User: How can a small helical binder cover a site where greasy and aromatic side chains lie among charged and amide groups, without leaving those polar groups unpaired? The target is methylglyoxal synthase from Pseudoalteromonas translucida.

Target sequence: MDQKIQSLPAKKNIALVAHDGKKAALKLWCIKHLNALSEHTLYATGTTGHLINKTTGLDVIQLLSGPMGGDQQLGAKIAEHEIHMLVFFWDPLASQPHDPDVKALLRLAAVWNIPVACNEVSADMLLSSPLMNVELERTLPDYEKYLATRQIDI

Starting minibinder: SISFEELFERIRRSPRARRKLRAVARLLGVPGFDEKMRRTFRALDRGSMAEVPVDMAAVFAIGKRFILN

Structure prediction before any mutation:
Amino acid sequence: MDQKIQSLPAKKNIALVAHDGKKAALKLWCIKHLNALSEHTLYATGTTGHLINKTTGLDVIQLLSGPMGGDQQLGAKIAEHEIHMLVFFWDPLASQPHDPDVKALLRLAAVWNIPVACNEVSADMLLSSPLMNVELERTLPDYEKYLATRQIDI
Amino acid sequence: SISFEELFERIRRSPRARRKLRAVARLLGVPGFDEKMRRTFRALDRGSMAEVPVDMAAVFAIGKRFILN
């Protein structure tokens, strides 16, 4: 499959997601990095977004809550190039009804080649990177070109 | 713009639309397309977006322009 180069902007759309047992850790991480996060546009699923906004004052675009389909919204936004980085503190030690949705979301982030952090140390390293606040080229599969040629065959 | 309900009615009625979505799913490495389509329609019939598989939400986001055109 052909590949294309696309730029991630210097000001990134960052999705912040946490399972219930990890929401406190995500909140504390946001407090620790308040100034760095304020340089970007933040998205979060409903209860996580409310928690972050209330404790930090950061502006957070609220997606639906997880039970209302927030992960599905996020997956679609990744596919539409609207999300540029994913911070997803999921809890591997707790059984969740939507464990396949965790794998699906991480797969989508990998396919669209966006930075992903699933724990505090990885998230710290991403925000501290000299690449965090610059325009960054990414290589991804050219799905639109491939699918356009298939329209002709049908 | 087409409504969400109209989009999914077109998918429900059209084997061609479903074949196009299966091709998108295959390209994205999404397994179990037929089972996930059934789960999607059950979820939408109940108004429960959270029951739509997350990877299928991406399949629809990419595939909708090829279904509607």

Advisor: It has to match both shape and polarity, and each round of binder mutations is judged against the parent sequence, the best design so far. All structures and outcomes here are computed predictions, not laboratory measurements.

User: The first round is L27A, M49I and D55E. Leu27 rests against target Met1, Tyr143, Tyr146 and Leu147, loop residue Met49 against Gly69 and Gln72, and Asp55 against Ala104. What happens?

Advisor: The set is predicted to be beneficial and becomes the parent sequence. Ala27, in helix 2, keeps target Met1 and Tyr146, Ile49 only grazes the target, and Glu55, in helix 4, stays on Ala104. These thinner contacts do not explain the gain.

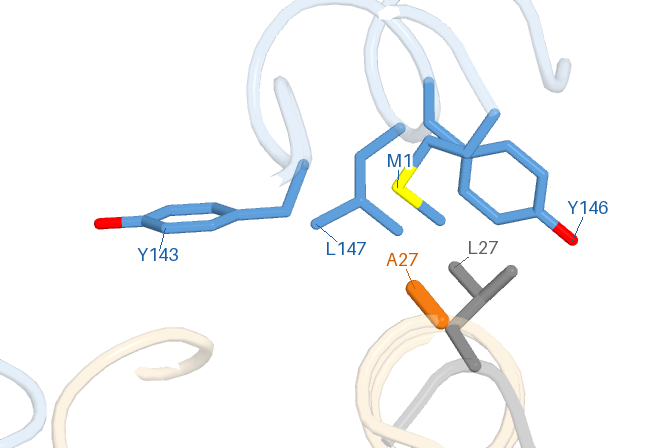
L27A is shown with the old side chain gray, the new one orange, and target Met1, Tyr143, Tyr146 and Leu147 blue. Each close-up shows one of several predicted models, with close polar atoms joined by dashes; the text follows the consensus of the predictions, so the two can differ.

User: What about A23R with the reversions A27L and I49M? Ala23 skims target Tyr146 and Leu147, Ala27 meets Met1 and Tyr146, and Ile49 brushes Met68, Gly69 and Gln72.

Advisor: This is predicted to be neutral, so the parent sequence stays. Arg23 reaches target Ile152, Leu27 covers Tyr146 and Leu147, and Met49 meets Gln72. Binder Lys20 gains a salt bridge to target Asp153 while binder Arg65 loses one to Glu144, so the changes may cancel.

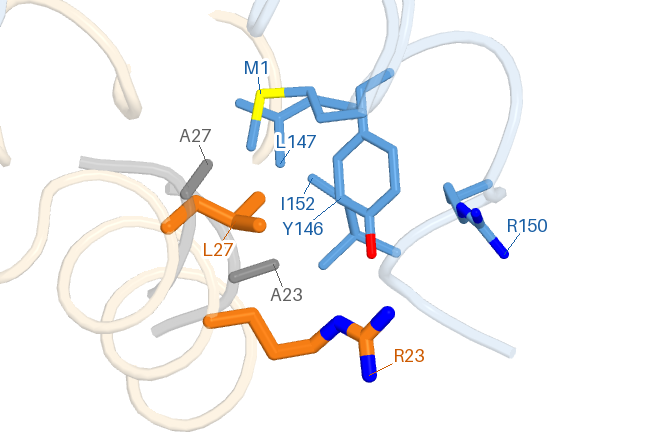
A27L and A23R appear with target Met1, Tyr146, Leu147, Arg150 and Ile152.

User: And the loop mutations P31D and I49T? Pro31 lightly touches target Arg107, as Ile49 does Met68, Gly69 and Gln72.

Advisor: Predicted affinity falls, and both are dropped. Asp31 finds no stable partner, despite a charge that could suit target Arg107, and Thr49 keeps the same faint contacts. Losing proline's rigidity or isoleucine's nonpolar surface may be the cost.

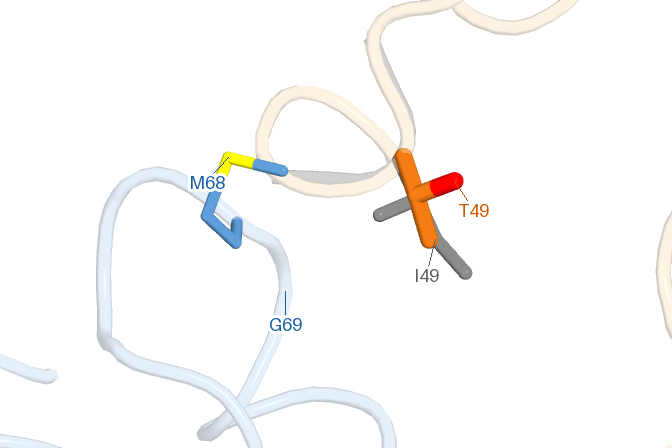
I49T is drawn beside target Met68 and Gly69.

User: Helix 2 now takes R26Y, A27W and L28F. Arg26 grazes target Tyr146, Ala27 touches Met1 and Tyr146, and Leu28 lies against Trp112.

Advisor: The trio is predicted to be deleterious and is not kept. The binder cannot be placed reliably, so its new contacts are unknown. Three consecutive aromatic rings may be too bulky here.

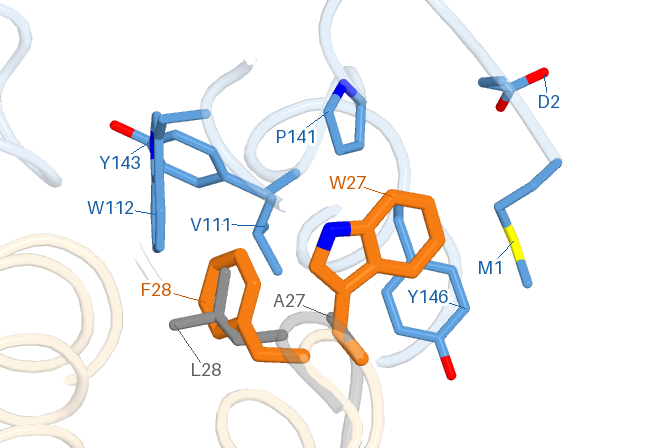
A27W and L28F are shown with target Met1, Trp112, Tyr143 and Tyr146.

User: How do K20M, E55Y and A58W fare? Lys20 has no lasting contact, while in helix 4 Glu55 sits on target Ala104 and Ala58 on Leu108.

Advisor: The predicted effect is strongly negative, and the parent sequence stands. No dependable binding geometry emerges. Tryptophan plausibly overfills the space where a methyl group met target Leu108, though the other mutations could contribute.

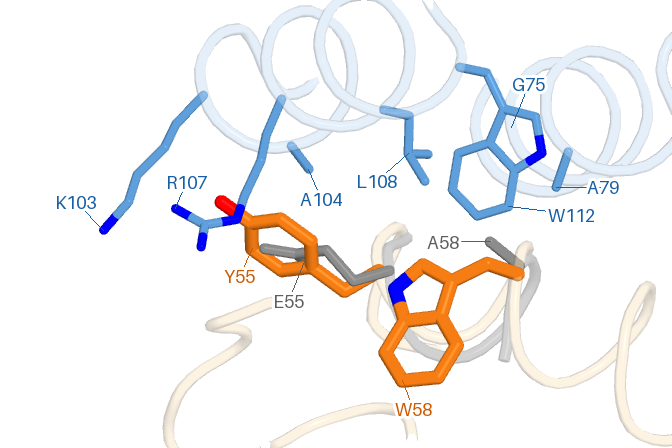
A58W and E55Y appear among target Ala104, Arg107, Leu108 and Trp112.

User: What of I49L, A50F and V52G, in the loop before helix 4? Ile49 skims the target, Ala50 touches its Pro67, and the backbones of Ala50 and Val52 hydrogen-bond to its Gln72.

Advisor: This variant is far inferior by the score and is discarded. Its placement is uncertain. A large ring and a flexible glycine could disturb the loop shape that presents the backbone to target Gln72.

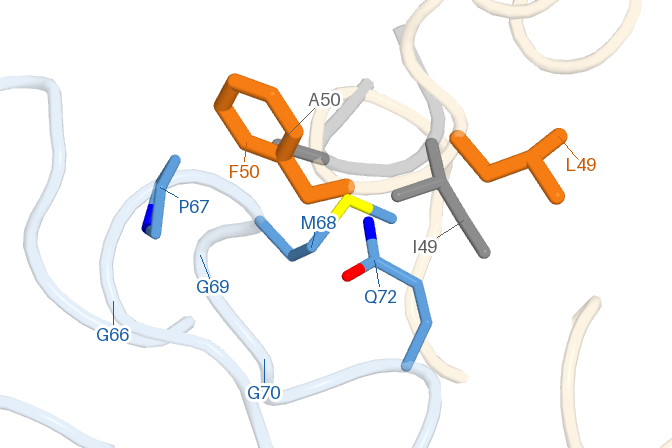
A50F and I49L are drawn with target Pro67, Met68, Gly69 and Gln72.

User: And R26E with P53Y? Arg26 just reaches target Tyr146, and loop residue Pro53 has no regular partner.

Advisor: Predicted affinity falls sharply, so neither is retained. There is no trustworthy model of the complex to explain why. Proline may organize the entry to helix 4, or the charge reversal may be unfavorable.

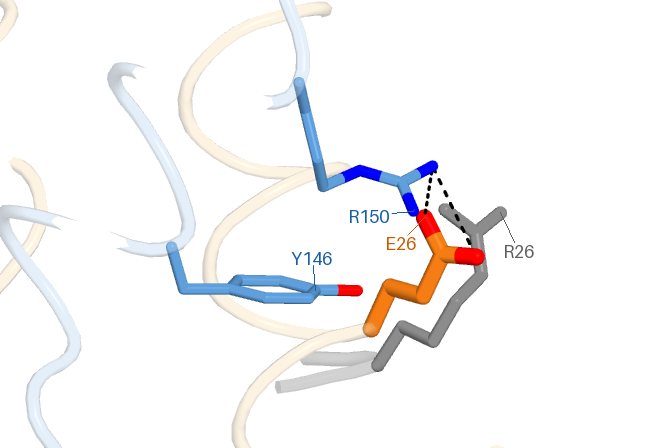
R26E is shown near target Tyr146 and Arg150.

User: Next come R16H, K20I and P31Q. Arg16 and Lys20, in helix 2, hold no steady contact, and Pro31 brushes target Arg107.

Advisor: These are predicted to be harmful and are left behind. His16 and Gln31 have no firm partners, and Ile20 only grazes target Leu147, Gln151 and Ile154. Binder Arg19 and Leu28 gain contacts, so the interface gives no clear reason. Both rounds replacing Pro31 lose ground, hinting at a structural role.

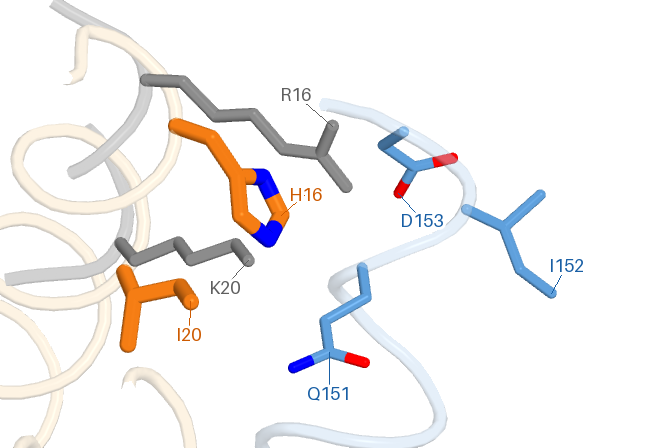
K20I and R16H appear with target Gln151, Ile152 and Asp153.

User: What do I49Y and V54I do? Ile49 touches the target only lightly, whereas Val54, in helix 4, nestles among target Asp71, Gln72, Asp101, Ala104 and Leu105.

Advisor: Predicted affinity rises, and both enter the parent sequence. Tyr49 settles on target Gly69 and Gln72, Ile54 keeps all those neighbors except Asp101, and binder Pro31 now rests on target Arg107. Firmer loop packing may help, although neither mutation is isolated.

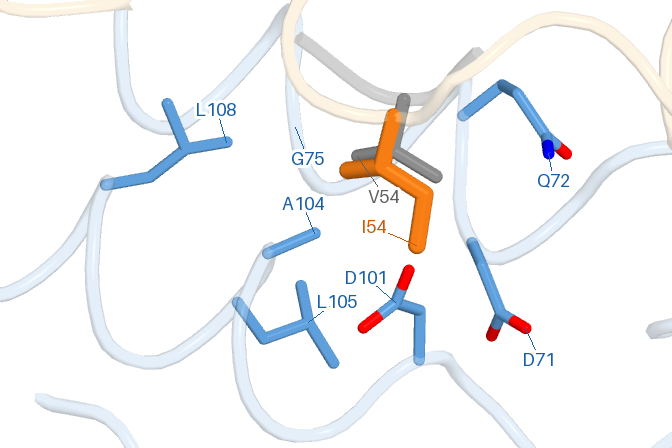
V54I is drawn among target Asp71, Gln72, Asp101, Ala104 and Leu105.

User: Then A23R, V30L and I54V? Ala23 skims target Tyr146 and Leu147, loop residue Val30 lacks a partner, and Ile54 contacts Asp71, Gln72, Ala104 and Leu105.

Advisor: The combination is superior by the score and is carried forward. Arg23 lies against target Tyr146 and Leu30 against Arg107, while Val54 keeps isoleucine's partners. The longer side chains at 23 and 30 probably add useful surface, and the extra carbon at 54 looks dispensable.

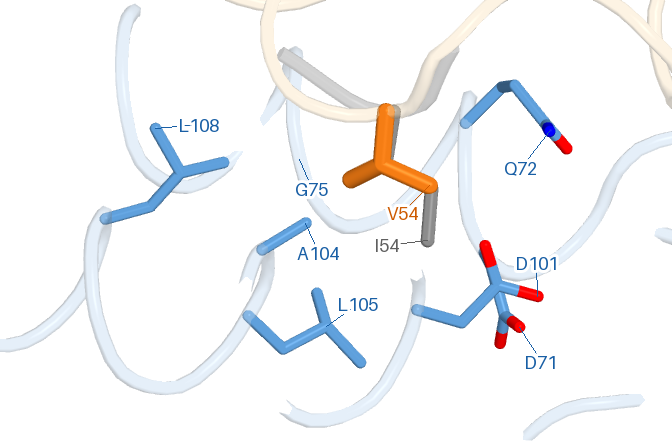
I54V is shown with target Asp71, Gln72, Ala104 and Leu105.

User: How about S14N and Y49I? Ser14 is in a loop with no stable target contact, and Tyr49 now spans target Leu64, Gly69, Gln72 and Gln73.

Advisor: The pair is predicted to be harmless, but the parent sequence is unchanged. Asn14 stays unengaged and Ile49 retains only target Gln72. Binder Phe4 gains target Gln72, Gln73 and Ala76, perhaps making up for the missing ring.

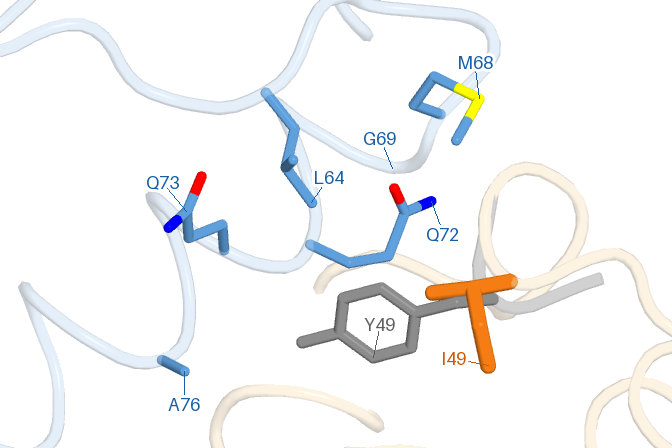
Y49I appears beside target Leu64, Gly69, Gln72, Gln73 and Ala76.

User: Suppose Y49I comes with A61V and I62V. Tyr49 covers that same patch, while in helix 4 Ala61 meets target Ala76 and Glu80, and Ile62 meets Trp112 and Tyr143.

Advisor: Here the predicted effect is negative, and the set is rejected. Ile49 makes only glancing contact, Val61 adds target Ala79, and Val62 loses Tyr143. Since Y49I is tolerated in the previous round, crowding at 61 or reduced reach at 62 seems the likelier cause.

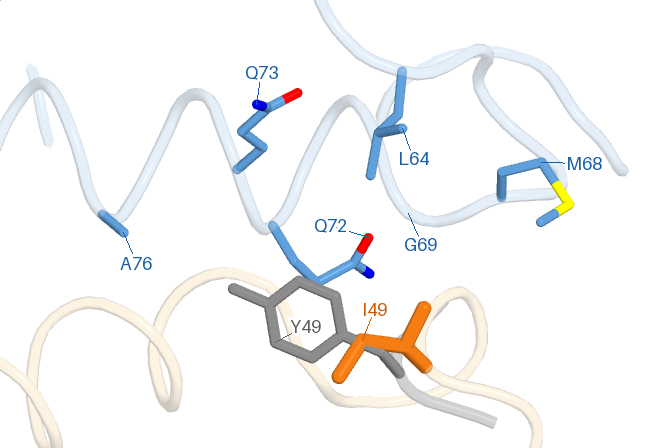
Y49I is drawn with target Leu64, Met68, Gly69, Gln72 and Gln73.

User: What follows from K20M, R23Y and A58V? Lys20 leans on target Leu147, Arg23 on Tyr146, and Ala58 on Leu108.

Advisor: They are predicted to be strongly deleterious and are not adopted. Met20 touches target Leu147, Arg150 and Gln151, Tyr23 moves to Arg150, and Val58 meets Gly75, Leu108 and Trp112. Binder Leu28 and Leu30 lose contacts, suggesting that added bulk shifts the binder. Both rounds enlarging Ala58 fare very poorly, though neither changes it alone.

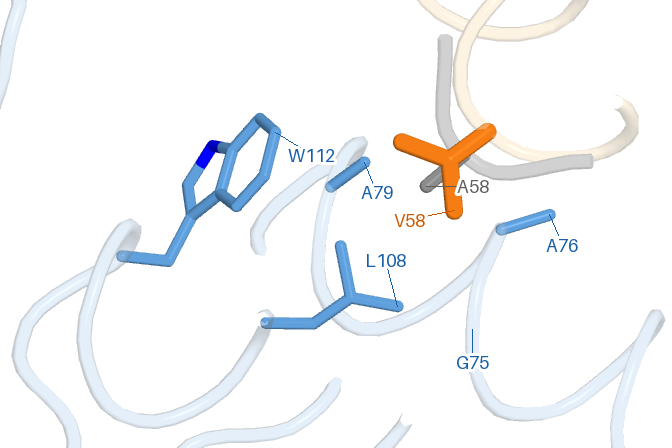
A58V is shown among target Gly75, Ala76, Ala79, Leu108 and Trp112.

User: And V52F, V54N and A61N? The Val52 backbone bonds to target Gln72, Val54 contacts Asp71, Gln72, Ala104 and Leu105, and Ala61 contacts Ala76 and Glu80.

Advisor: Predicted affinity falls steeply, leaving the parent sequence in place. No bound arrangement is reliable enough to read. Burying amides where small hydrocarbons sat may cost hydration without repaying it, and phenylalanine might distort the loop.

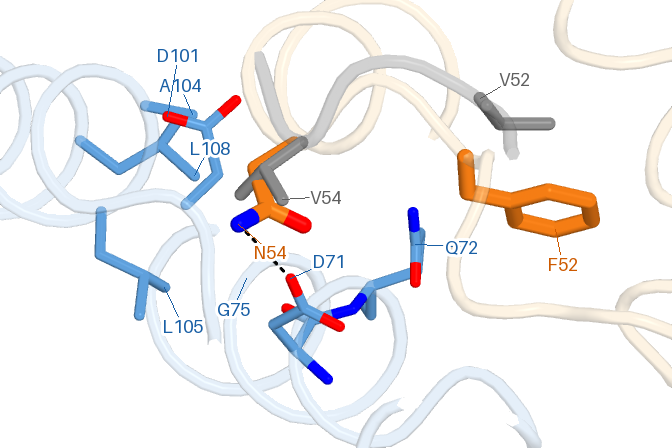
V54N and V52F appear with target Asp71, Gln72, Ala104 and Leu105.

User: What about F41E with Y49I? Phe41, in helix 3, has no persistent target contact, and Tyr49 covers target Leu64, Gly69, Gln72 and Gln73.

Advisor: This pair is predicted to be helpful and joins the parent sequence. Glu41 stays off the target, and Ile49 touches its Gly69 and Gln72. Binder helix 1 engages, with Phe4 on target Gln72 and Ala76, and Glu5 on Leu64. Because Y49I is neutral alongside S14N, F41E may contribute indirectly, perhaps by altering how the helices sit.

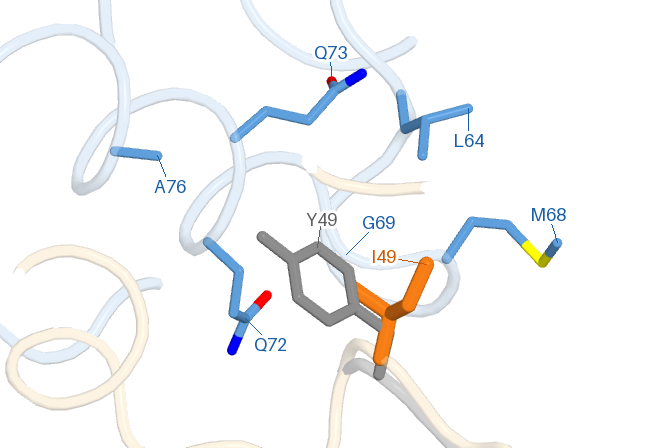
Y49I is shown near target Leu64, Gly69, Gln72 and Ala76.

User: Consider A27E, D34E and A61S. The Ala27 backbone now hydrogen-bonds to target Tyr146, Asp34 in helix 3 has no partner, and Ala61 touches Ala76 and Glu80.

Advisor: The predicted effect is neutral, and none is kept. Glu27 retains the bond, touches target Ile152 and forms a salt bridge with Arg150, while Ser61 hydrogen-bonds to Glu80. These polar pairs may only offset the water they displace and the contacts lost elsewhere, including binder Arg23's bond to target Ile154.

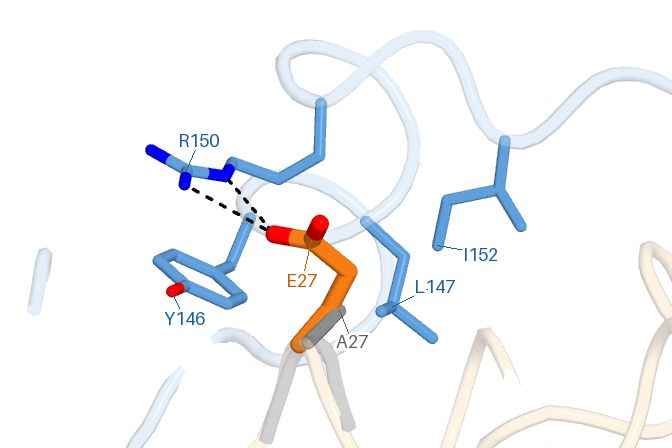
A27E is drawn with target Tyr146, Leu147, Arg150 and Ile152.

User: How do E5F and A50Q compare? Glu5 touches target Leu64 and hydrogen-bonds to Gln73, while Ala50 touches Met68 and bonds through its backbone to Gln72.

Advisor: The variant is slightly inferior by the score and is set aside. Phe5 has no stable contact, whereas Gln50 meets target Pro67 and keeps the backbone bond. The small cost may reflect losing the bond to target Gln73, or binder Ile49's packing.

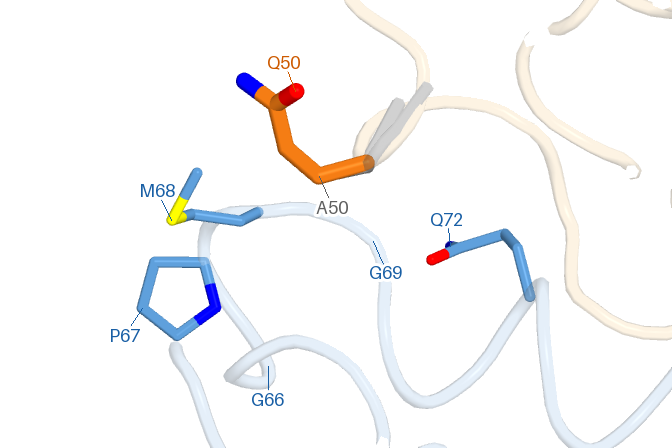
A50Q appears beside target Pro67, Met68 and Gln72.

User: And R23I with V24F, in helix 2? Arg23 hydrogen-bonds to the backbone of target Ile152 and Ile154, and Val24 rests on Leu147 and Ile152.

Advisor: Predicted affinity is about level, so the parent sequence stays. Ile23 disengages, while Phe24 covers target Leu147, Ile152 and Ile154. That added surface, plus a new salt bridge from binder Arg65 to target Asp153, may balance the lost hydrogen bonds.

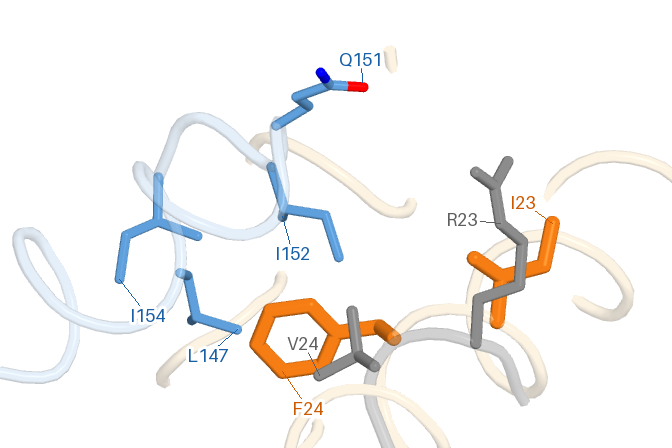
V24F and R23I are shown with target Leu147, Gln151, Ile152 and Ile154.

User: Which design is best overall?

Advisor: The one from the F41E and Y49I round, which is far superior to the start by the score. It carries A23R, L27A, V30L, F41E, M49I and D55E.

Final sequence: SISFEELFERIRRSPRARRKLRRVARALGLPGFDEKMRRTERALDRGSIAEVPVEMAAVFAIGKRFILN

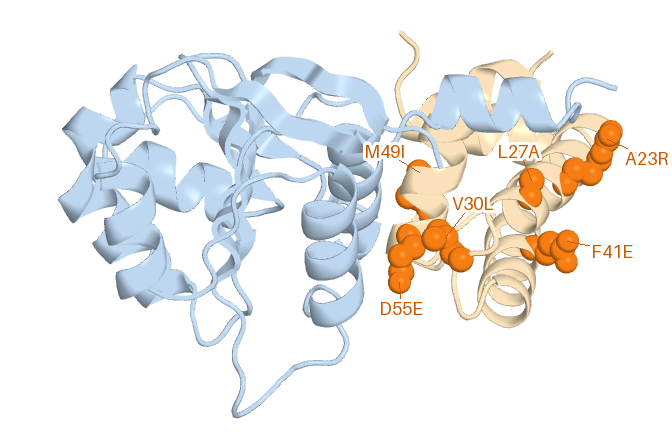
The whole final complex shows the target in pale blue, the binder in pale orange, and side chains that differ from the start as orange spheres.

User: So what does this target want from a binder?

Advisor: The predictions favor a compact nonpolar face on helix 4: Val54 against target Asp71 and Ala104, Ala58 against Leu108 and Trp112, a small residue at 61 beside Glu80, and Ile62 against Trp112 and Tyr143. Salt bridges flank it, from binder Glu55 to target Arg107 and from binder Lys64 to target Glu80.

They also favor surrounding target Gln72 with backbone hydrogen bonds from binder positions 50 and 52 and nonpolar contact from Phe4, Ile49 and Ala57, while binder Glu5 bonds to target Gln73. On helix 2, hydrophobic residues at 24 and 28 cover target Tyr143, Tyr146, Leu147 and Ile152. Binder Arg23 reaches the backbone of the target's tail, though it appears replaceable when 24 is phenylalanine.

Since mutations come in groups, the cautions are inferences. The predictions disfavor enlarging binder Ala58, placing asparagines at 54 and 61, crowding aromatics into 26 through 28, and replacing Pro31, Val52 or Pro53. They favor a close fit and preserved loop shape over simply adding contacts.